User: The target is an HTH HARE-type domain-containing protein from Planctomycetota.

Target sequence: MPIIDSILAACREVLEMEGDPQSPYWLASQMMEMKMWRASEHDVRAALENDIELRGGQSLFVKIGDDEWALRSWTGS

Starting nanobody, numbered sequentially: QVQLVESGGGLVQAGGSLRLSCAASGSVSNNFLLGWYRQAPGKQRELVATINGGDRTNYADSVKGRFTISRDNAKNTVYLQMNSLKPEDTAVYYCRHTEIEGGTGTRYWGQGTQVTVSS

The predicted pose of the binder on its target:
Amino acid sequence: MPIIDSILAACREVLEMEGDPQSPYWLASQMMEMKMWRASEHDVRAALENDIELRGGQSLFVKIGDDEWALRSWTGS
Amino acid sequence: QVQLVESGGGLVQAGGSLRLSCAASGSVSNNFLLGWYRQAPGKQRELVATINGGDRTNYADSVKGRFTISRDNAKNTVYLQMNSLKPEDTAVYYCRHTEIEGGTGTRYWGQGTQVTVSS
């Protein structure tokens, strides 16, 4: 397991393990269940939204539909 | 605009095998995430398997070792090989394509194909 030092690092790891887009609620629940990081759904949503706002197309995350999140690296190329 | 057509469903005895196909037509911009999902009566739709643009696969625990997802990019087709089928695999199986552009993604769903496993 890579070093988890932020909400976004936890989101990345959980999404890699799941392999399917997930809501901030699910991500927060899963990272807590796996004892990876403690964050609320609100904190996870805020971190993801802020990252997209700040980085745009350079974010590691993409938003799918209204409220699910995935990894840009899943393009594979 | 992407259209997805599933095929290969049917009735099979427990222990048998089926291969599902999902052919995409229309303009496919990339192969970000392709997957199979299933929904049994009275249950929520659940993930079965995914394959991403880098060919990394992921499986629900209930199907690991029995099901294999694969794709043929020349035919824009994703497959689900289902072996050692059990009655609890009975469901409507849906394929899903997720495509991205910029920071957002769009989902396309097929109409579904019925798989029924008799004991």
């Amino acid at each position: 397991m890579p070093i988890i030092d932020s909400i976004l690092a936890a989101c990345r790891e959980v999404l890699e393990m799941e392999g399917d887009p997930q809501s901030p609620y699910w991500l927060a629940s899963q990272m807590m269940e796996m004892k990876m990081w403690r964050a609320s759904e609100h904190d996870v949503r805020a971190a993801l939204e802020n990252d997209i706002e700040l980085r745009g197309g350079q974010s590691l995350f993409v938003k799918i539909g209204d409220d699910e999140w995935a990894l840009r690296s899943w393009t594979g190329s | 605009q992407v259209q997805l057509v599933e095929s290969g469903g049917g009735l099979v005895q427990a222990g048998g095998s089926l291969r599902l196909s999902c052919a995409a037509s229309g303009s496919v911009s990339n192969n970000f995430l392709l997957g199979w999902y299933r929904q049994a009566p009275g249950k929520q739709r659940e993930l079965v398997a995914t394959i991403n643009g880098g060919d990394r696969t992921n499986y629900a625990d209930s199907v690991k070792g029995r099901f294999t997802i694969s794709r043929d990019n020349a035919k824009n087709t994703v497959y689900l090989q289902m072996n050692s089928l059990k009655p609890e695999d009975t469901a409507v199986y849906y394929c899903r394509h997720t495509e991205i552009e910029g920071g957002t993604g769009t989902r396309y769903w097929g109409q579904g194909t019925q798989v029924t496993v008799s004991s």

Model: All structures and binding changes here are computational predictions rather than experimental observations.

User: Does the R56K+I100V+G105L variant enhance binding to the target?

Model: No, predicted binding falls sharply. In the starting binder, CDR2's R56 forms a salt bridge with target E16, while in CDR3, I100 packs against target V62 and T75, and G105 shares a backbone hydrogen bond with target K63. The variant has no reliable pose, so the cause is unclear.

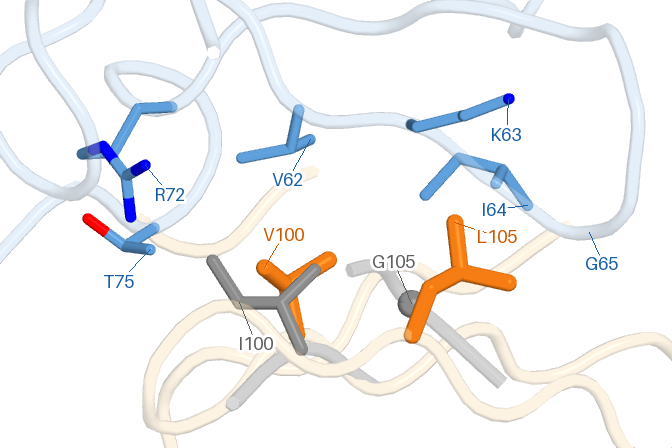
G105L and I100V overlaid on the earlier pose near K63, V62 and T75, with old side chains gray, new ones orange and target residues blue. The close-ups each come from a single predicted structure, whose polar contacts are dashed; the description keeps to bonds found in a majority of the models.

User: Is T98I expected to increase affinity?

Model: Yes, an increase is expected. In CDR3, threonine touches target I64, whereas isoleucine reaches both I64 and P21. Replacing a hydroxyl with a larger, nonpolar group probably suits these hydrophobic neighbors. This becomes the best design so far.

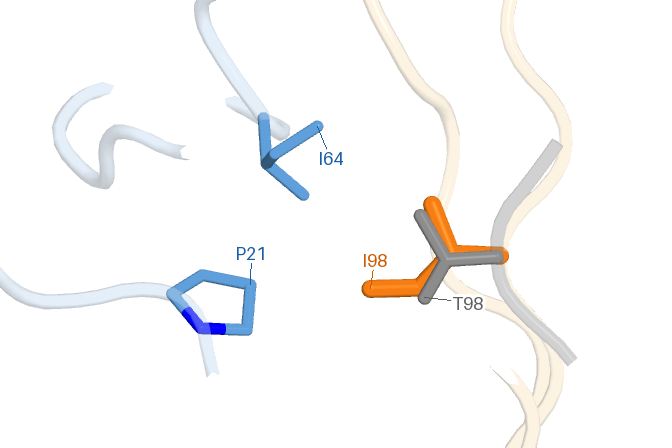
T98I with target P21 and I64.

User: F32V+L33Y: good idea or bad idea for binding?

Model: Bad idea; predicted binding drops steeply. In CDR1, F32 lies against target A70, L71, R72, W74 and T75, and L33 against D20, P21 and W74. No dependable pose emerges. Valine may be too short or tyrosine too bulky.

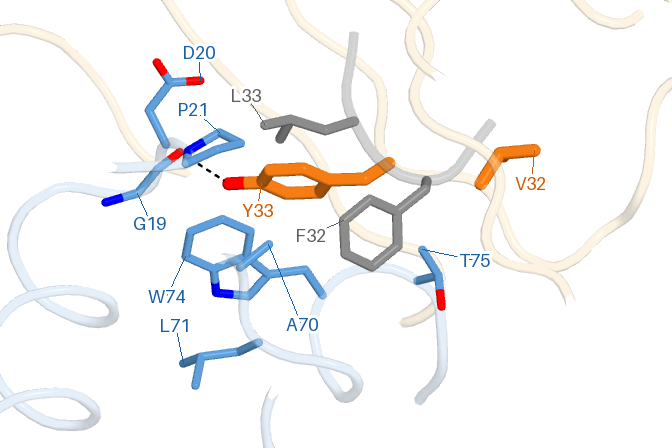
F32V and L33Y with target D20, P21, W74 and T75.

User: Does N31L+F32L+L34Q enhance binding?

Model: Yes, the model predicts stronger binding. Within CDR1, L31 grazes target T75, where asparagine had no lasting contact. L32 keeps only W74 from phenylalanine's broad patch, and position 34 stays off the target. These contacts don't explain the gain, but all three substitutions join T98I in the best design so far.

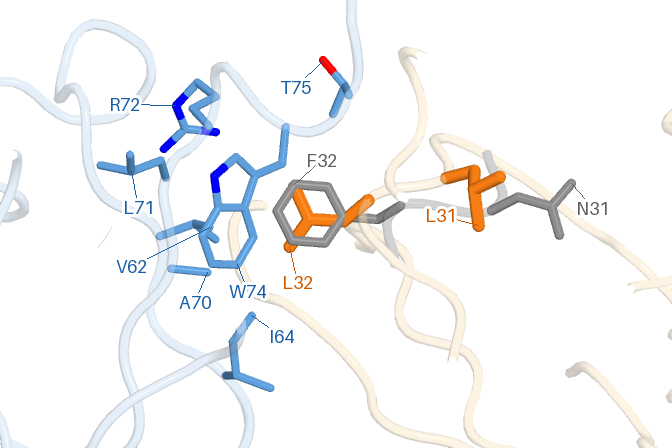
F32L and N31L with target A70, L71, R72, W74 and T75.

User: Is G53H+N58S expected to increase affinity?

Model: No; a large decrease is expected. In CDR2, H53 keeps glycine's backbone hydrogen bond to target W74 and adds packing and a hydrogen bond at T75. S58 bonds to the backbone of target E18, which asparagine only skimmed. Added contacts don't account for a loss, though the loop may need glycine's flexibility.

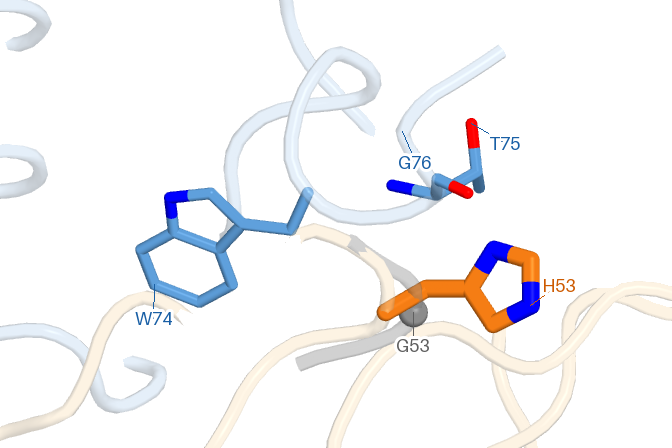
G53H with target W74, T75 and G76.

User: What about N52T+G53N, good or bad for binding?

Model: Bad; computed binding drops. The binder's T52 rests on target W74 as asparagine did, and N53 adds the same T75 contacts as histidine, while binder L33 loses target P21. A side chain at 53 may shift the neighboring loops unfavorably.

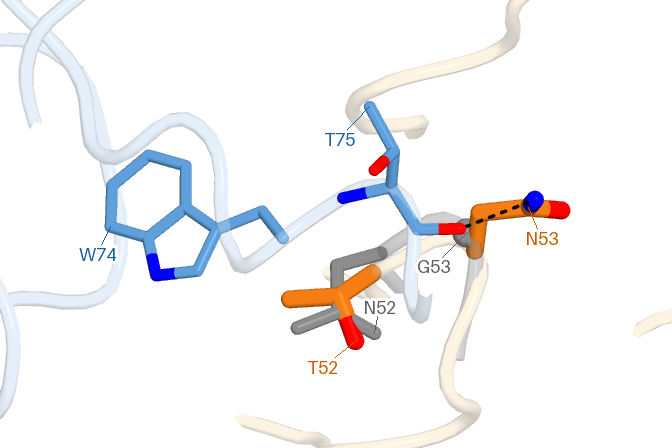
G53N and N52T with target W74 and T75.

User: Does I98L+G105R+R107K improve binding?

Model: No, it greatly reduces predicted binding, leaving no credible pose. Beforehand, binder I98 packs against target P21 and I64, G105 pairs with the K63 and G65 backbone, and R107 forms a salt bridge with E68. Glycine to arginine is the most drastic change and may obstruct that pairing.

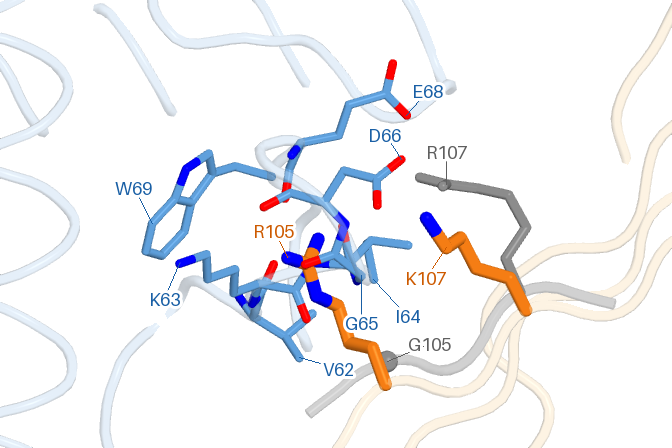
G105R and R107K overlaid on the earlier pose near target K63, G65 and E68.

User: Should G103A+T104L raise affinity?

Model: Yes, a rise is expected. Binder G103 only brushes target V62 and R72, whereas A103 packs against I52 and G56 and forms a backbone hydrogen bond with K63. Position 104 stays peripheral. Nearby, binder I100 gains target T75 and G102 bonds to R72, suggesting a better seated CDR3. Both substitutions enter the best design so far.

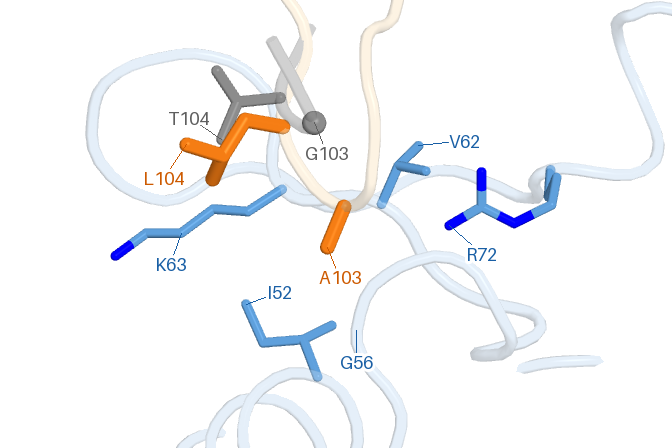
G103A and T104L with target I52, G56 and K63.

User: L33I+G53S: good idea or bad idea?

Model: Bad idea; modelled affinity falls. The binder's L33 spans target D20, P21 and W74, but isoleucine, which branches closer to the backbone, keeps only W74. S53 adds T75 contacts, as other replacements of that glycine do. Either substitution could be responsible.

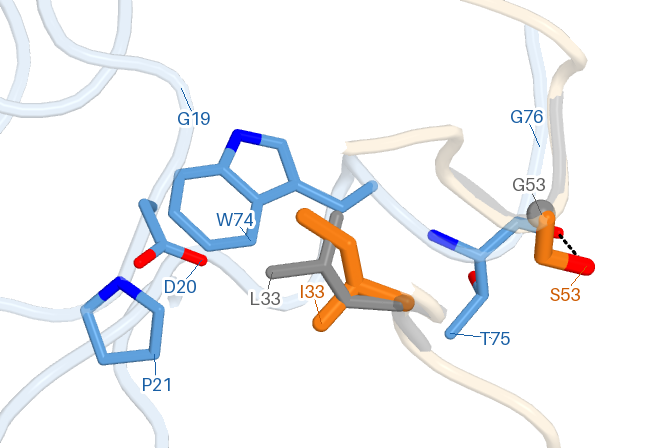
L33I and G53S with target D20, P21, W74 and T75.

User: Does I98F+G105E enhance binding?

Model: No, predicted binding is far weaker, with no trustworthy pose. Phenylalanine may overfill the space binder I98 occupies by target P21 and I64. Glutamate puts bulk and charge where G105 pairs with the target's backbone, close to acidic D66 and E68.

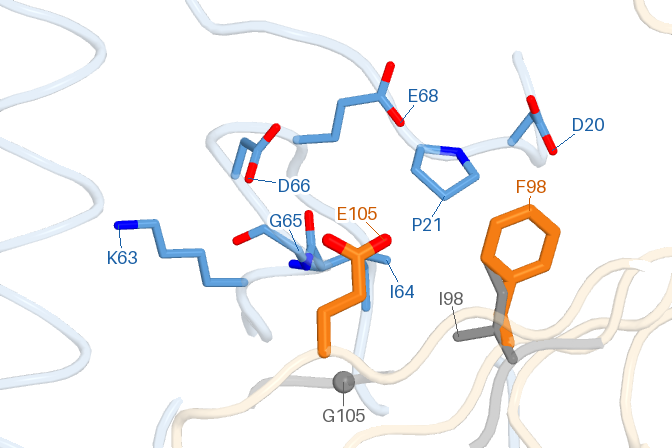
G105E and I98F overlaid on the earlier pose near target P21, I64, D66 and E68.

User: Is L32S+G105T expected to increase affinity?

Model: No; a steep decrease is expected, and the binder finds no settled pose. Serine removes the hydrophobic side chain that meets target W74, and branched threonine may disturb G105's pairing with target K63 and G65. Their effects can't be separated.

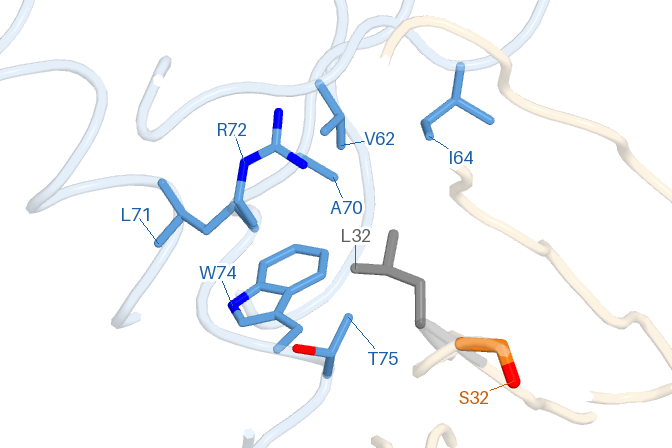
L32S overlaid on the earlier pose near target W74 and T75.

User: N52T+G105A+R107S: good or bad for binding?

Model: Neither, really. Predicted binding holds about steady. Binder T52 still meets target W74. A105 keeps the K63 bond, loses the G65 bond and packs against I64, so a methyl seems to fit. S107 gives up the salt bridge to target E68, while binder R96 switches from D20 to E68. The best design so far is unchanged.

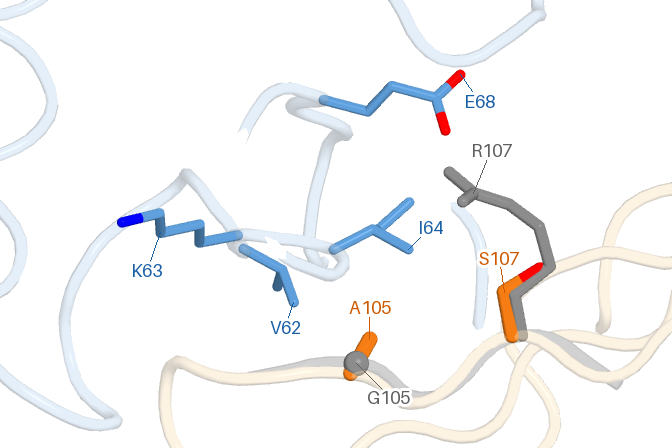
G105A and R107S with target K63, I64 and E68.

User: Does A103W+R107V enhance binding?

Model: No, computed binding is essentially unaltered. Binder W103 makes alanine's contacts with target I52, G56 and K63, suggesting room for bulk but little reward. V107 loses the E68 salt bridge and only skims target I64 and G65, so that charge pair looks dispensable. Neither substitution is kept.

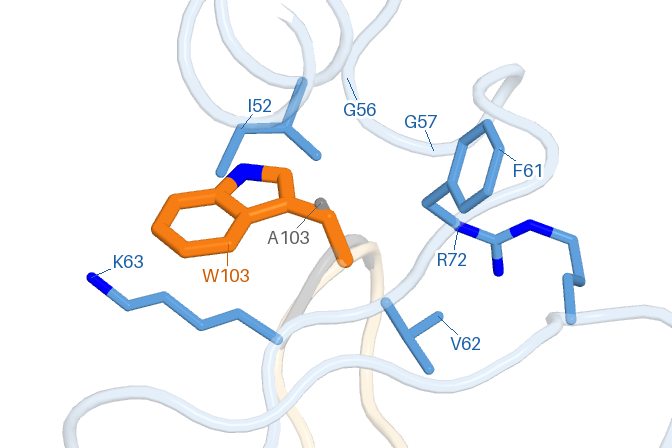
A103W with target I52, G56 and K63.

User: Is higher affinity expected from L32E+N58F?

Model: No; a large decrease is expected. Binder position 32 leaves target W74, with glutamate instead touching T75 and bonding to the G76 backbone. F58 packs against target E18 and G19, which asparagine only grazed. Losing hydrophobic contact with W74 is a plausible cause, though F58 may contribute.

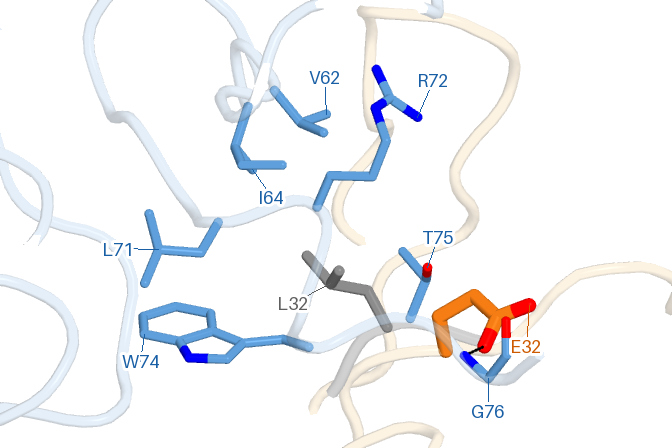
L32E with target W74, T75 and G76.

User: N52T+A103G+R107S: good idea or bad idea?

Model: Neither; modelled binding stays about level, and the variant is set aside. Binder T52 retains target W74, S107 loses E68, and G103 gives up I52, G56 and the K63 bond. With L104 still present, this cautions against crediting alanine alone for the G103A+T104L gain.

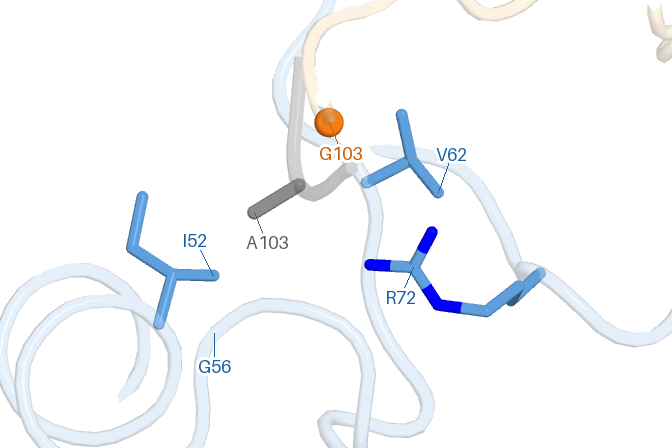
A103G with target I52, G56 and V62.

User: Does L31V+L33A enhance binding?

Model: No, it reduces predicted binding. Binder V31 brushes target T75 just as leucine does, but A33 loses D20, P21 and W74. Alanine is probably too short to bridge them, making it the likelier cause.

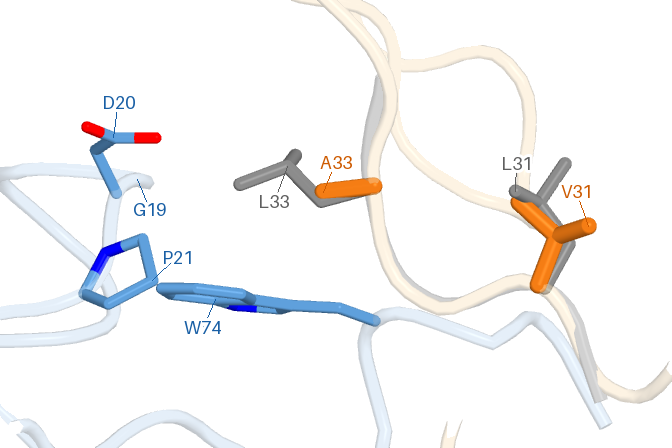
L33A and L31V with target D20, P21 and W74.

User: Is R96L+G105L expected to increase affinity?

Model: No; a major decrease is expected, with no convincing pose. In CDR3, L96 cannot replace arginine's salt bridge to target D20, and L105 may crowd the backbone pairing at target K63 and G65. Every tested residue larger than alanine at 105 accompanies a lost pose, though always alongside other substitutions.

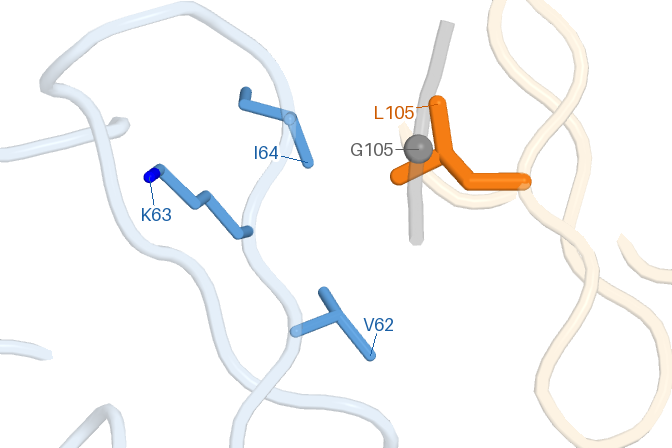
G105L with target V62, K63 and I64.

User: L31Y+G53H: good or bad for binding?

Model: Bad; predicted binding drops sharply. Binder Y31, like leucine, hardly reaches target T75, while H53 keeps the W74 backbone bond and presses against T75. The contacts offer no clear cause, but every variant replacing G53 fares worse, which points toward that position.

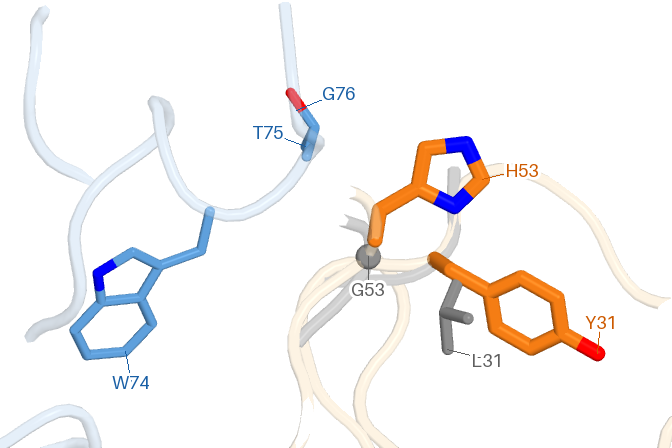
G53H and L31Y with target W74, T75 and G76.

User: Which design is best overall, and what does this target want from a binder?

Model: The best carries N31L+F32L+L34Q+T98I+G103A+T104L. It has a confidently modelled interface and is predicted to bind far better than the start.

Final sequence: QVQLVESGGGLVQAGGSLRLSCAASGSVSNLLLQGWYRQAPGKQRELVATINGGDRTNYADSVKGRFTISRDNAKNTVYLQMNSLKPEDTAVYYCRHIEIEGALGTRYWGQGTQVTVSS

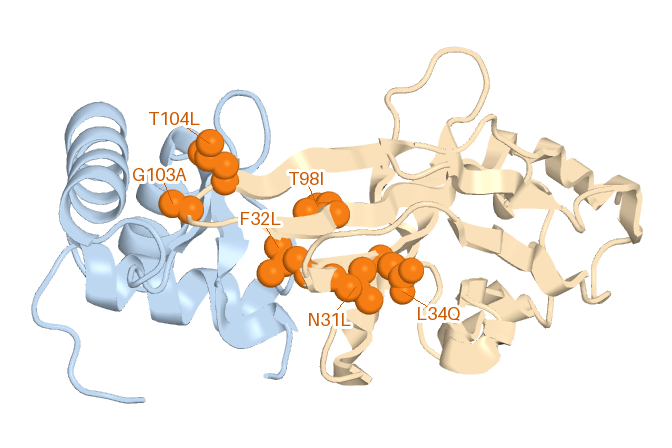
The final complex, with the target pale blue, the binder pale orange and side chains that differ from the start as orange spheres.

The predictions favor medium-sized hydrophobic side chains on the binder: leucines at 32 and 33 against target W74, and isoleucine at 98 against P21 and I64, the only gain traced to a single substitution. Target D20 is held by binder R96 and framework Y37 and L47, while binder I100 covers V62 and T75, though these positions are little explored.

They also favor backbone hydrogen bonds from small residues: glycine at binder 53 to target W74, and glycine or alanine at 105 to K63. Binder positions 52, 103 and 107 appear more forgiving.

The choices to avoid, inferred from combined substitutions, are polar residues at 32, replacing L33 or G53, and anything larger than alanine at 105. Extra contacts alone do not ensure better predicted binding.